# Reading a minibinder's interface with PaaI

An aspartate stands out from a strand of the aromatic compound degradation protein PaaI, with two glutamates nearby and arginines to either side. This charged surface is the target site for a helical minibinder of 63 residues.

Target sequence: MTTFPHTNDPDLSAAHGVRTRTVRWHDPLATAELGRGLSGRDFLTKWMRGDIPGAPMGELMGFRLVDVAEGEVSFACAPDESVYNPIGMVHGGLACTVLDSAAGCAVHSTLPAGFGYSSIEIKVSFLRPIQAYKGDIVARGWVTKAGKRAGFAEADLRDGHGTVLATASSTCLIVAR

Starting binder: GVEEYALPAVREFKREHGAGATEDQFERVARKAIRSYEALNGVYVEVPEFQRIVARVLERAAQ

Here is the predicted structure of the unmutated complex.
Amino acid sequence: MTTFPHTNDPDLSAAHGVRTRTVRWHDPLATAELGRGLSGRDFLTKWMRGDIPGAPMGELMGFRLVDVAEGEVSFACAPDESVYNPIGMVHGGLACTVLDSAAGCAVHSTLPAGFGYSSIEIKVSFLRPIQAYKGDIVARGWVTKAGKRAGFAEADLRDGHGTVLATASSTCLIVAR
Amino acid sequence: GVEEYALPAVREFKREHGAGATEDQFERVARKAIRSYEALNGVYVEVPEFQRIVARVLERAAQ
Repeated sequence: MTTFPHTNDPDLSAAHGVRTRTVRWHDPLATAELGRGLSGRDFLTKWMRGDIPGAPMGELMGFRLVDVAEGEVSFACAPDESVYNPIGMVHGGLACTVLDSAAGCAVHSTLPAGFGYSSIEIKVSFLRPIQAYKGDIVARGWVTKAGKRAGFAEADLRDGHGTVLATASSTCLIVAR
Repeated sequence: GVEEYALPAVREFKREHGAGATEDQFERVARKAIRSYEALNGVYVEVPEFQRIVARVLERAAQ
């Protein structure tokens, strides 16, 4: 099979050619209030279990929180055509977003109640194309250094066979609430 | 397998740090050992199985 898109792919004569996807999310300010007083790990654990609604970005991009430990967080995503670039490939921005979430939440998972974070730098290296409709890809983030004012994390994005598709490094500013 | 590799690491940590160590510290040791096993053996443990292995290792080490 070739590595570039097929221009003679499935019948595009389907009525109108238009795709529709409905995205819903909970009020993020109400969600933030539900997390008040929680450590980062407790907040993320409640999110993963469904006790607190997830971030709207996860609803928009189709990723979900699947693993939480102190200093290590994983998100899963099953890409489909709704995250394609204009030539029919999974957009690199999907990888950037899910890697940013994994790295940032890894930092967040080390923080006590009363602290949050803000990403101030992320670098993403794309190693292999991401294929849609091939099941979950998983972004794993882990803290490499948990300082008082800054957290440093790395992340990788893997397919279901464990092949690394992309990597990231990130710096997060630690902020009192 | 992976449990037999990770369990001694957690037990050694317990001997060295026992009463002063938190549950989060024990979990971190278990996870690090499992990740080391993956690297050494060229395998990938998917998230649901990884979580089950962590739980089993921690349970066995507490005995």

All structures and outcomes here are computed by a structural model, and none has been verified by measurement.

The binder's helix 2 faces the target's Arg41 and its acidic patch of Asp67, Glu70 and Glu72. A binder loop lies over target Arg158 and Gly162, and helix 3 meets target Val66 and Asp67. Each step makes one edit to the parent sequence, meaning the best design so far.

## Helix 2 across the charged surface

Carrying Glu27Lys, the binder is predicted to attach about as firmly as the parent sequence. Glu27, on helix 2, forms a salt bridge with target Arg41, while lysine finds no steady partner. Elsewhere, binder Asp24 no longer sits close to the like-charged target Glu70, and binder Gln51 loses its snug fit against target Asp67. These changes may offset one another. The edit is not kept.

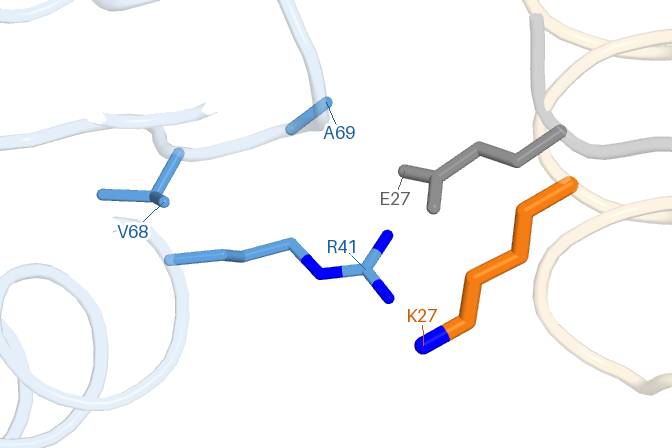
Glu27Lys beside target Arg41, Val68 and Ala69, with the old side chain gray, the new one orange and target residues blue. These views use one predicted model apiece and draw its polar contacts as dashes; a bond that most other predictions lack is treated as absent in the text.

The interface with Arg31Phe is likely far worse than that of the parent sequence. Arg31, one turn along helix 2, forms salt bridges with target Asp67 and Glu72 and rests against Ala69. Phenylalanine has no charge to offer either carboxylate, and the model finds no reliable placement for the variant. Arginine stays.

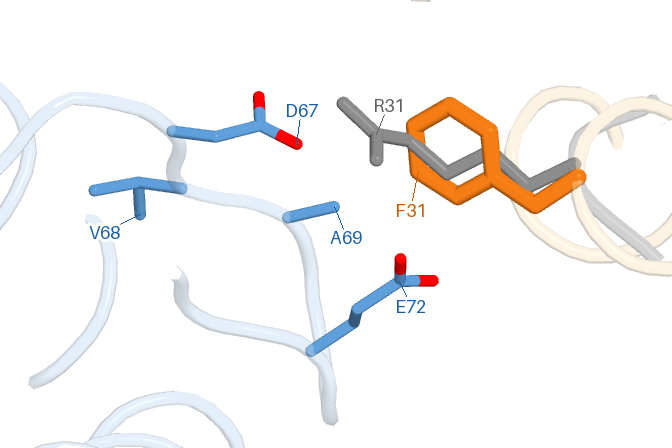
Arg31Phe, laid onto the parent's pose, with target Asp67, Ala69 and Glu72.

If Arg31Lys is applied, predicted binding drops sharply. The positive charge survives, yet the binder's position becomes uncertain. Lysine is shorter and ends in a single amino group, so it may be unable to span two carboxylates as arginine's broad guanidinium group does. This edit is also dropped.

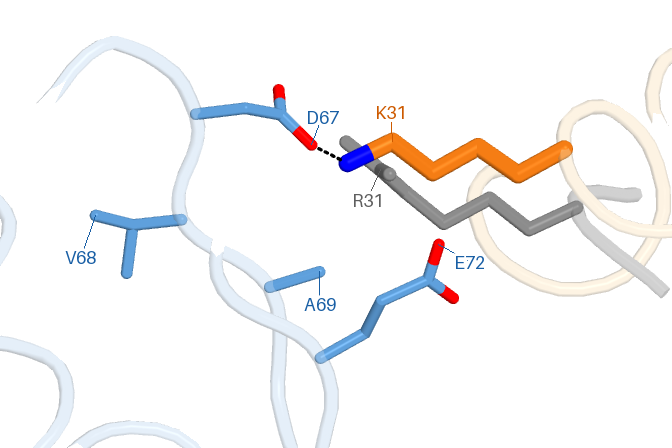
Arg31Lys near target Asp67, Ala69 and Glu72.

The Arg31Gln variant's modelled binding falls far below that of the parent sequence. Glutamine can donate hydrogen bonds, but it is neutral and shorter still, and no dependable complex emerges. Polarity alone seems no substitute for the two salt bridges, and Arg31 remains.

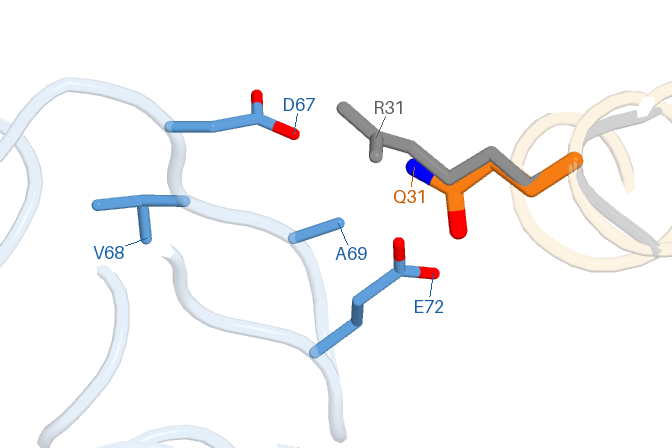
Arg31Gln, superimposed on the parent's pose, with target Asp67, Ala69 and Glu72.

## Helix 3 and the rim at Arg41

Next comes Val47Leu, and predicted affinity is about maintained. Valine on helix 3 nestles against target Val66 and Asp67, and leucine touches the same pair. There appears to be room for an extra carbon but no reward for it, so valine stays.

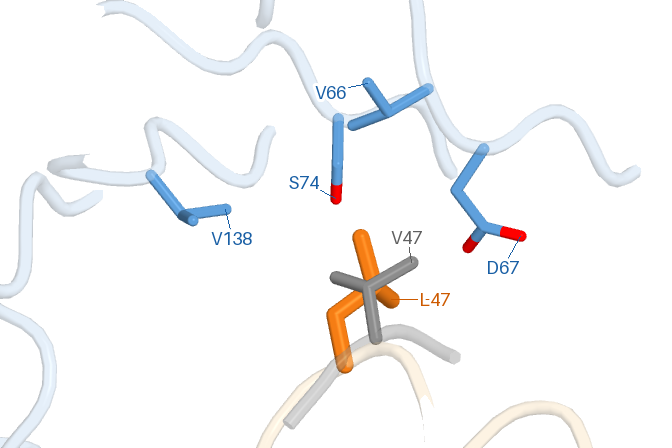
Val47Leu among target Val66, Asp67, Ser74 and Val138.

Carrying Gln51Asp, the binder is expected to attach far less firmly. Gln51, on helix 3, hydrogen-bonds to the backbone of target Val66 and to Asp67, which it also lies against. The variant has no trustworthy bound position. Aspartate is shorter, cannot donate those hydrogen bonds and would bring negative charge toward Asp67, any of which could explain the loss. The edit is discarded.

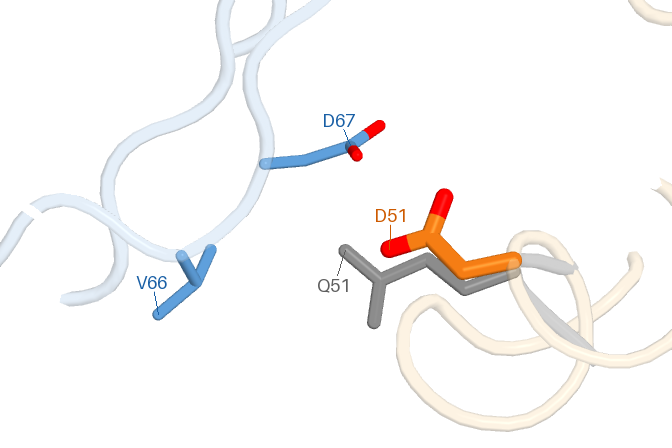
Gln51Asp, laid onto the parent's pose, beside target Val66 and Asp67.

Back on helix 2, the interface with Glu27Arg is likely on a par with that of the parent sequence. The salt bridge to target Arg41 gives way to two positive charges close together. The contacts do not explain why this costs so little, but both charge reversals suggest that the bridge is dispensable. Glutamate is retained.

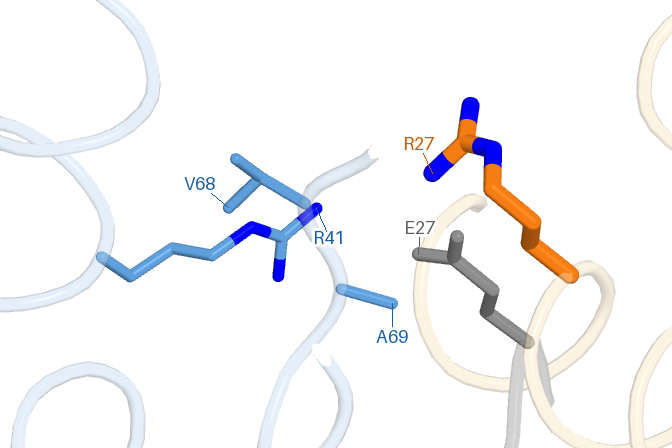
Glu27Arg near target Arg41, Val68 and Ala69.

If Val47Asn is applied on helix 3, computed binding goes down steeply. The fit against target Val66 and Asp67 is replaced by an uncertain docking. Since leucine is accepted here, the likely problem is polarity: an amide tucked into the interface gives up water and needs hydrogen-bond partners in return. Valine stays.

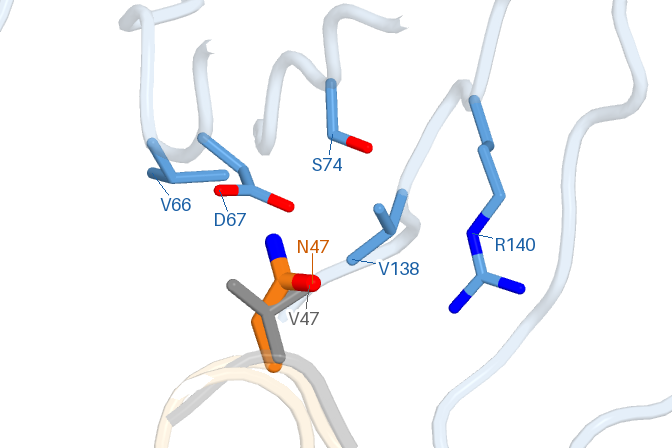
Val47Asn among target Val66, Asp67, Ser74, Val138 and Arg140.

The Glu27Tyr variant is predicted to bind far more weakly than the parent sequence, and the model cannot settle on a placement. Losing the bridge to target Arg41 is an insufficient explanation, because lysine and arginine lose it too. A rigid, uncharged ring may suit this rim less well than a flexible, charged chain. The edit is dropped.

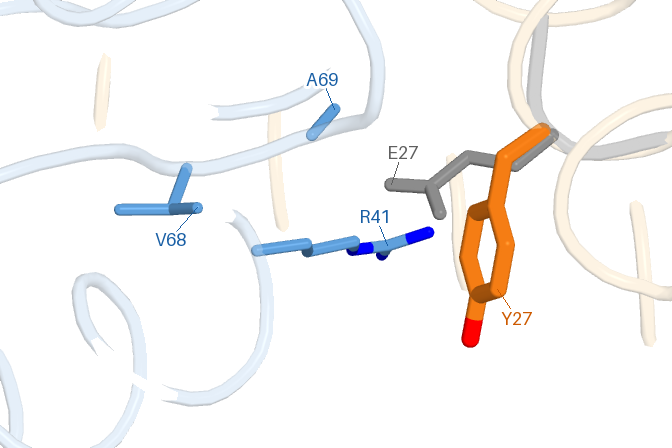
Glu27Tyr, superimposed on the parent's pose, with target Arg41, Val68 and Ala69.

With Gln51Lys, expected affinity holds roughly level. Lysine keeps the hydrogen bond to the backbone of target Val66 and still lies along Asp67, though the hydrogen bond to Asp67 disappears. Set beside the aspartate result, this suggests that the position needs a long hydrogen-bond donor. Glutamine remains.

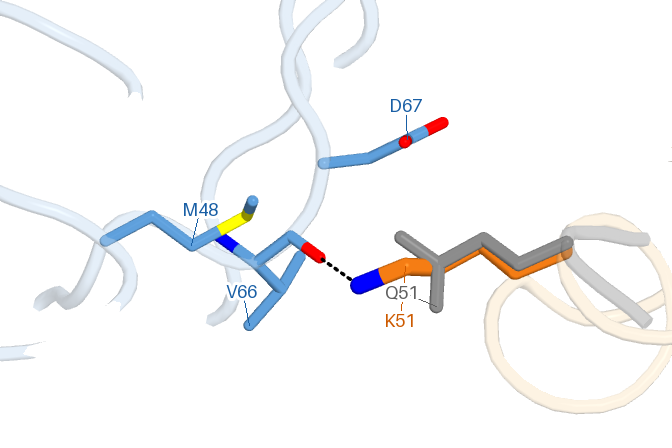
Gln51Lys near target Met48, Val66 and Asp67.

## The binder's loop and the acidic patch

Carrying Tyr44Arg, the binder is predicted to hold on far less firmly. Tyr44, in the loop between helices 2 and 3, lies against target Arg158 and Gly162, whereas the variant cannot be placed with any certainty. A flat ring suits an arginine side chain and the exposed backbone of a glycine. The edit removes that ring and probably adds repulsion from Arg158, so it is not kept.

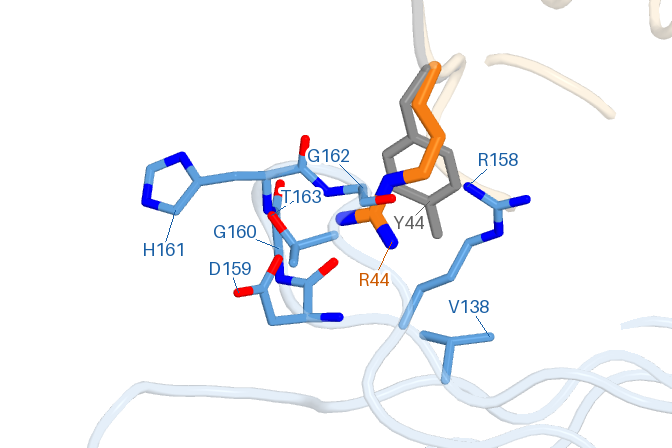
Tyr44Arg, laid onto the parent's pose, with target Val138 and the stretch from Arg158 to Thr163.

The interface with Arg28Met is likely better than that of the parent sequence. Arg28, on helix 2, forms a salt bridge with target Glu70, while methionine only grazes Ala69 and Glu70. The contacts do not account for the gain, although exposed salt bridges often contribute little because water competes for both partners. Met28 is carried forward.

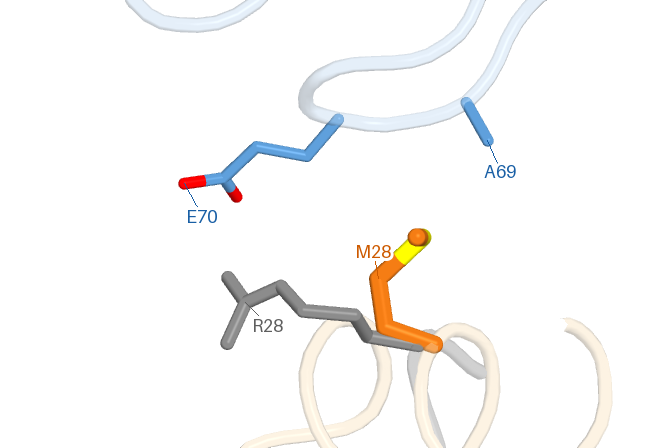
Arg28Met beside target Ala69 and Glu70.

If Arg31His is applied to this new parent sequence, modelled binding falls a long way. Arginine's bridges to target Asp67 and Glu72 give way to an unresolved binding position. Histidine is short and mostly neutral, so like the earlier replacements it probably cannot engage both acids. Arg31 stays.

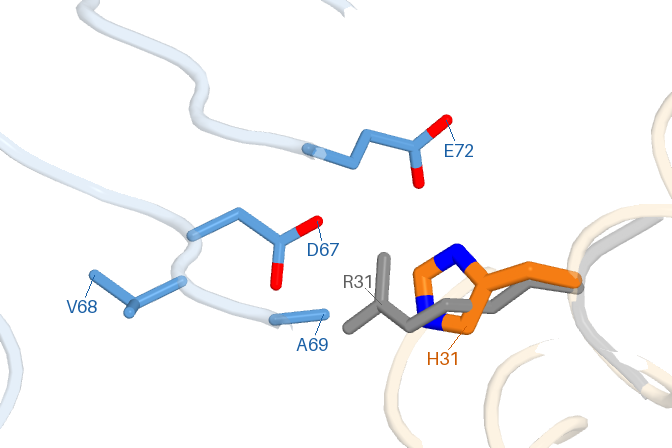
Arg31His, superimposed on the parent's pose, with target Asp67, Ala69 and Glu72.

The Phe50Lys variant's predicted binding outperforms that of the parent sequence. Phenylalanine on helix 3 only brushes target Glu72, but lysine forms salt bridges with both Asp67 and Glu72, apparently outweighing its closeness to the positive target Arg140.

Helix 2 adjusts as well. Binder Arg35 leaves its like-charged neighbour, target Arg140, and settles against target Trp142. Binder Arg31 fits more closely against target Glu72, as does binder Asp24 against target Arg41. Lys50 joins the parent sequence.

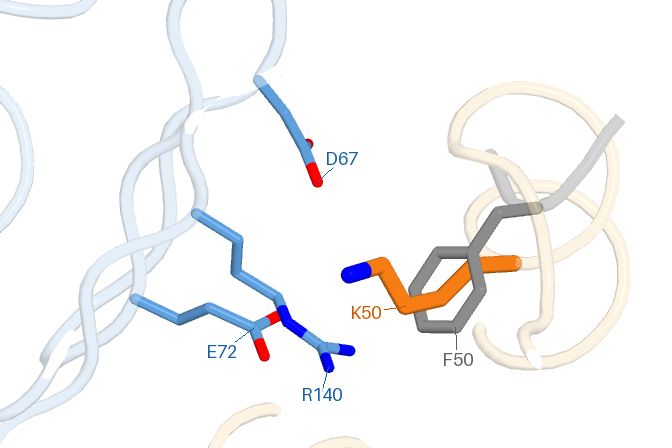
Phe50Lys with target Asp67, Glu72 and Arg140.

Next is Glu46His, and computed affinity improves. Glutamate in the binder's loop makes only glancing contact with target Gly160, while histidine rests against it. Glycine leaves its backbone accessible to a flat ring, and removing a negative charge near target Asp159 may also help. His46 is carried forward.

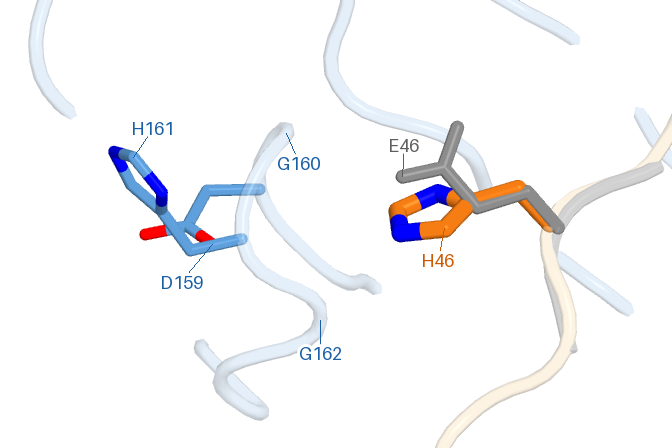
Glu46His beside target Asp159, Gly160, His161 and Gly162.

## The binder's outer surface

Carrying Ala39Lys, the binder is expected to attach about as firmly as the parent sequence. Neither residue at this helix 2 position makes steady contact with the target, so the added charge has no evident partner. Alanine stays.

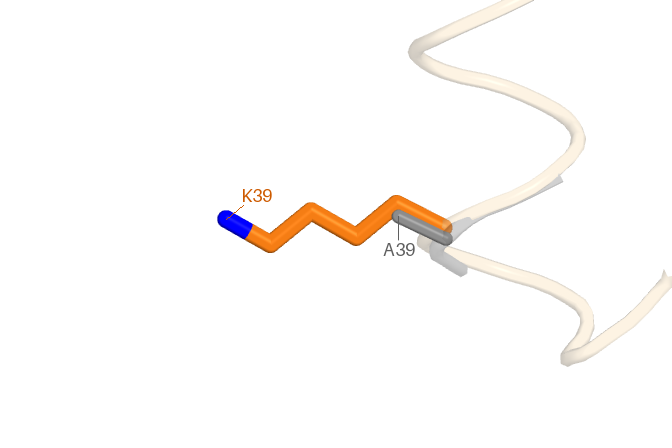
Ala39Lys, with no target residue close enough to draw.

The interface with Ala19Pro is likely equal to that of the parent sequence. This position, at the end of helix 1, has no lasting target contact before or after the edit. Binder Met28 comes to lean on target Glu70, without apparent benefit, and the edit is not kept.

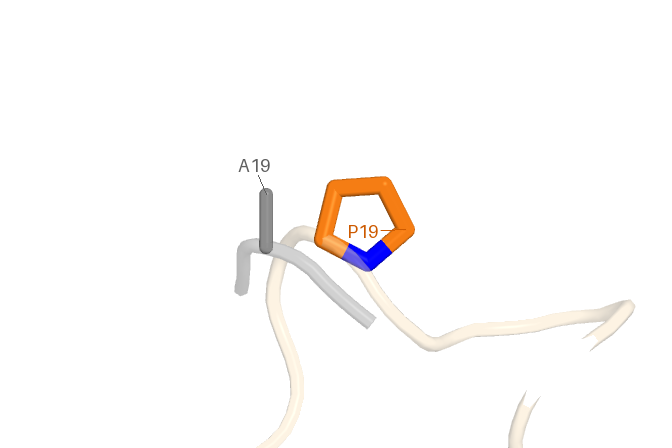
Ala19Pro, with no target residue near enough to show.

If Glu12Lys is applied, predicted binding stays flat. Neither side chain on helix 1 engages the target, which probably explains why even a charge reversal passes unnoticed. Glutamate remains.

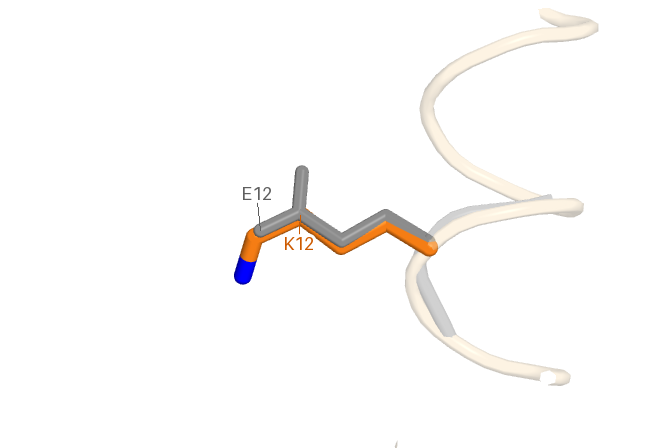
Glu12Lys, with no target residue within drawing range.

## The rim at Arg41 and Ala69

The Glu27Leu variant's modelled binding underperforms that of the parent sequence. In this parent, Glu27 bridges to target Arg41 and also touches Ala69, while leucine holds no steady contact. Binder Asp24 also loses its close fit with target Arg41, as does binder Gln51 with target Asp67. Together with tyrosine, this hints that the rim prefers a charged side chain, though the other edits here were made in an earlier parent. Glu27 stays.

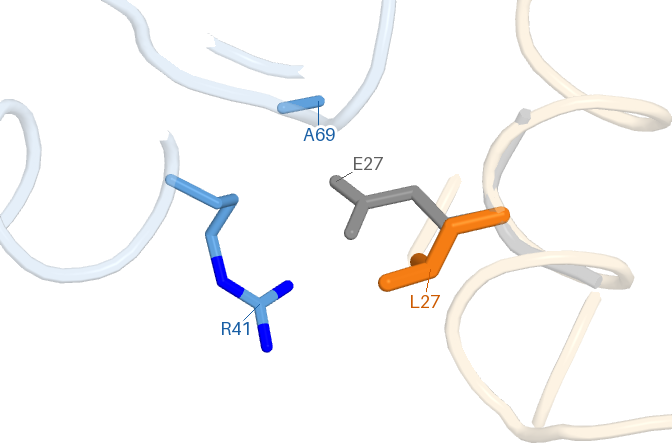
Glu27Leu near target Arg41 and Ala69.

## What PaaI wants from a binder

The best design carries Arg28Met, Phe50Lys and Glu46His. It is predicted to bind far better than the starting binder, and its interface is modelled with confidence.

Final binder: GVEEYALPAVREFKREHGAGATEDQFEMVARKAIRSYEALNGVYVHVPEKQRIVARVLERAAQ

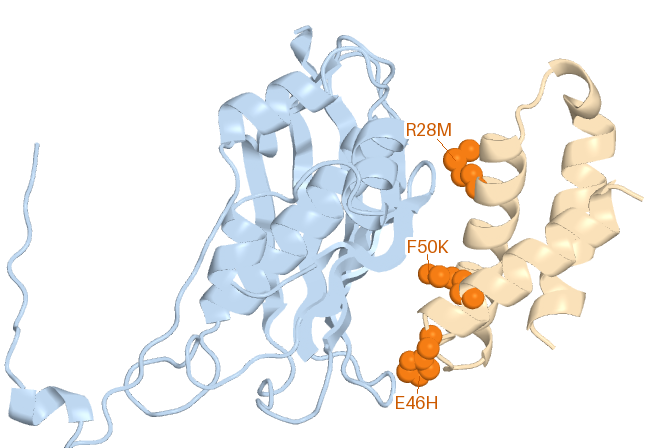
The final complex, with the target pale blue, the binder pale orange and side chains that differ from the start as orange spheres.

The predictions favor positive charge directed at target Asp67 and Glu72: arginine specifically at binder position 31, supported by lysine at 50. Binder Arg35 also pairs with Glu72, and binder Glu38 with target Arg140, though neither is tested by an edit.

Beside target Val66 and Asp67, the predictions favor an aliphatic residue at binder position 47 and a long donor, glutamine or lysine, at 51. In the binder's loop, they favor tyrosine at 44 and histidine at 46, lying against the target's glycine-containing turn. Methionine does better than arginine at 28, and position 27 accepts either charge.

The changes to avoid, on these predictions, are replacing Arg31 or placing asparagine at 47, aspartate at 51, arginine at 44, or tyrosine or leucine at 27.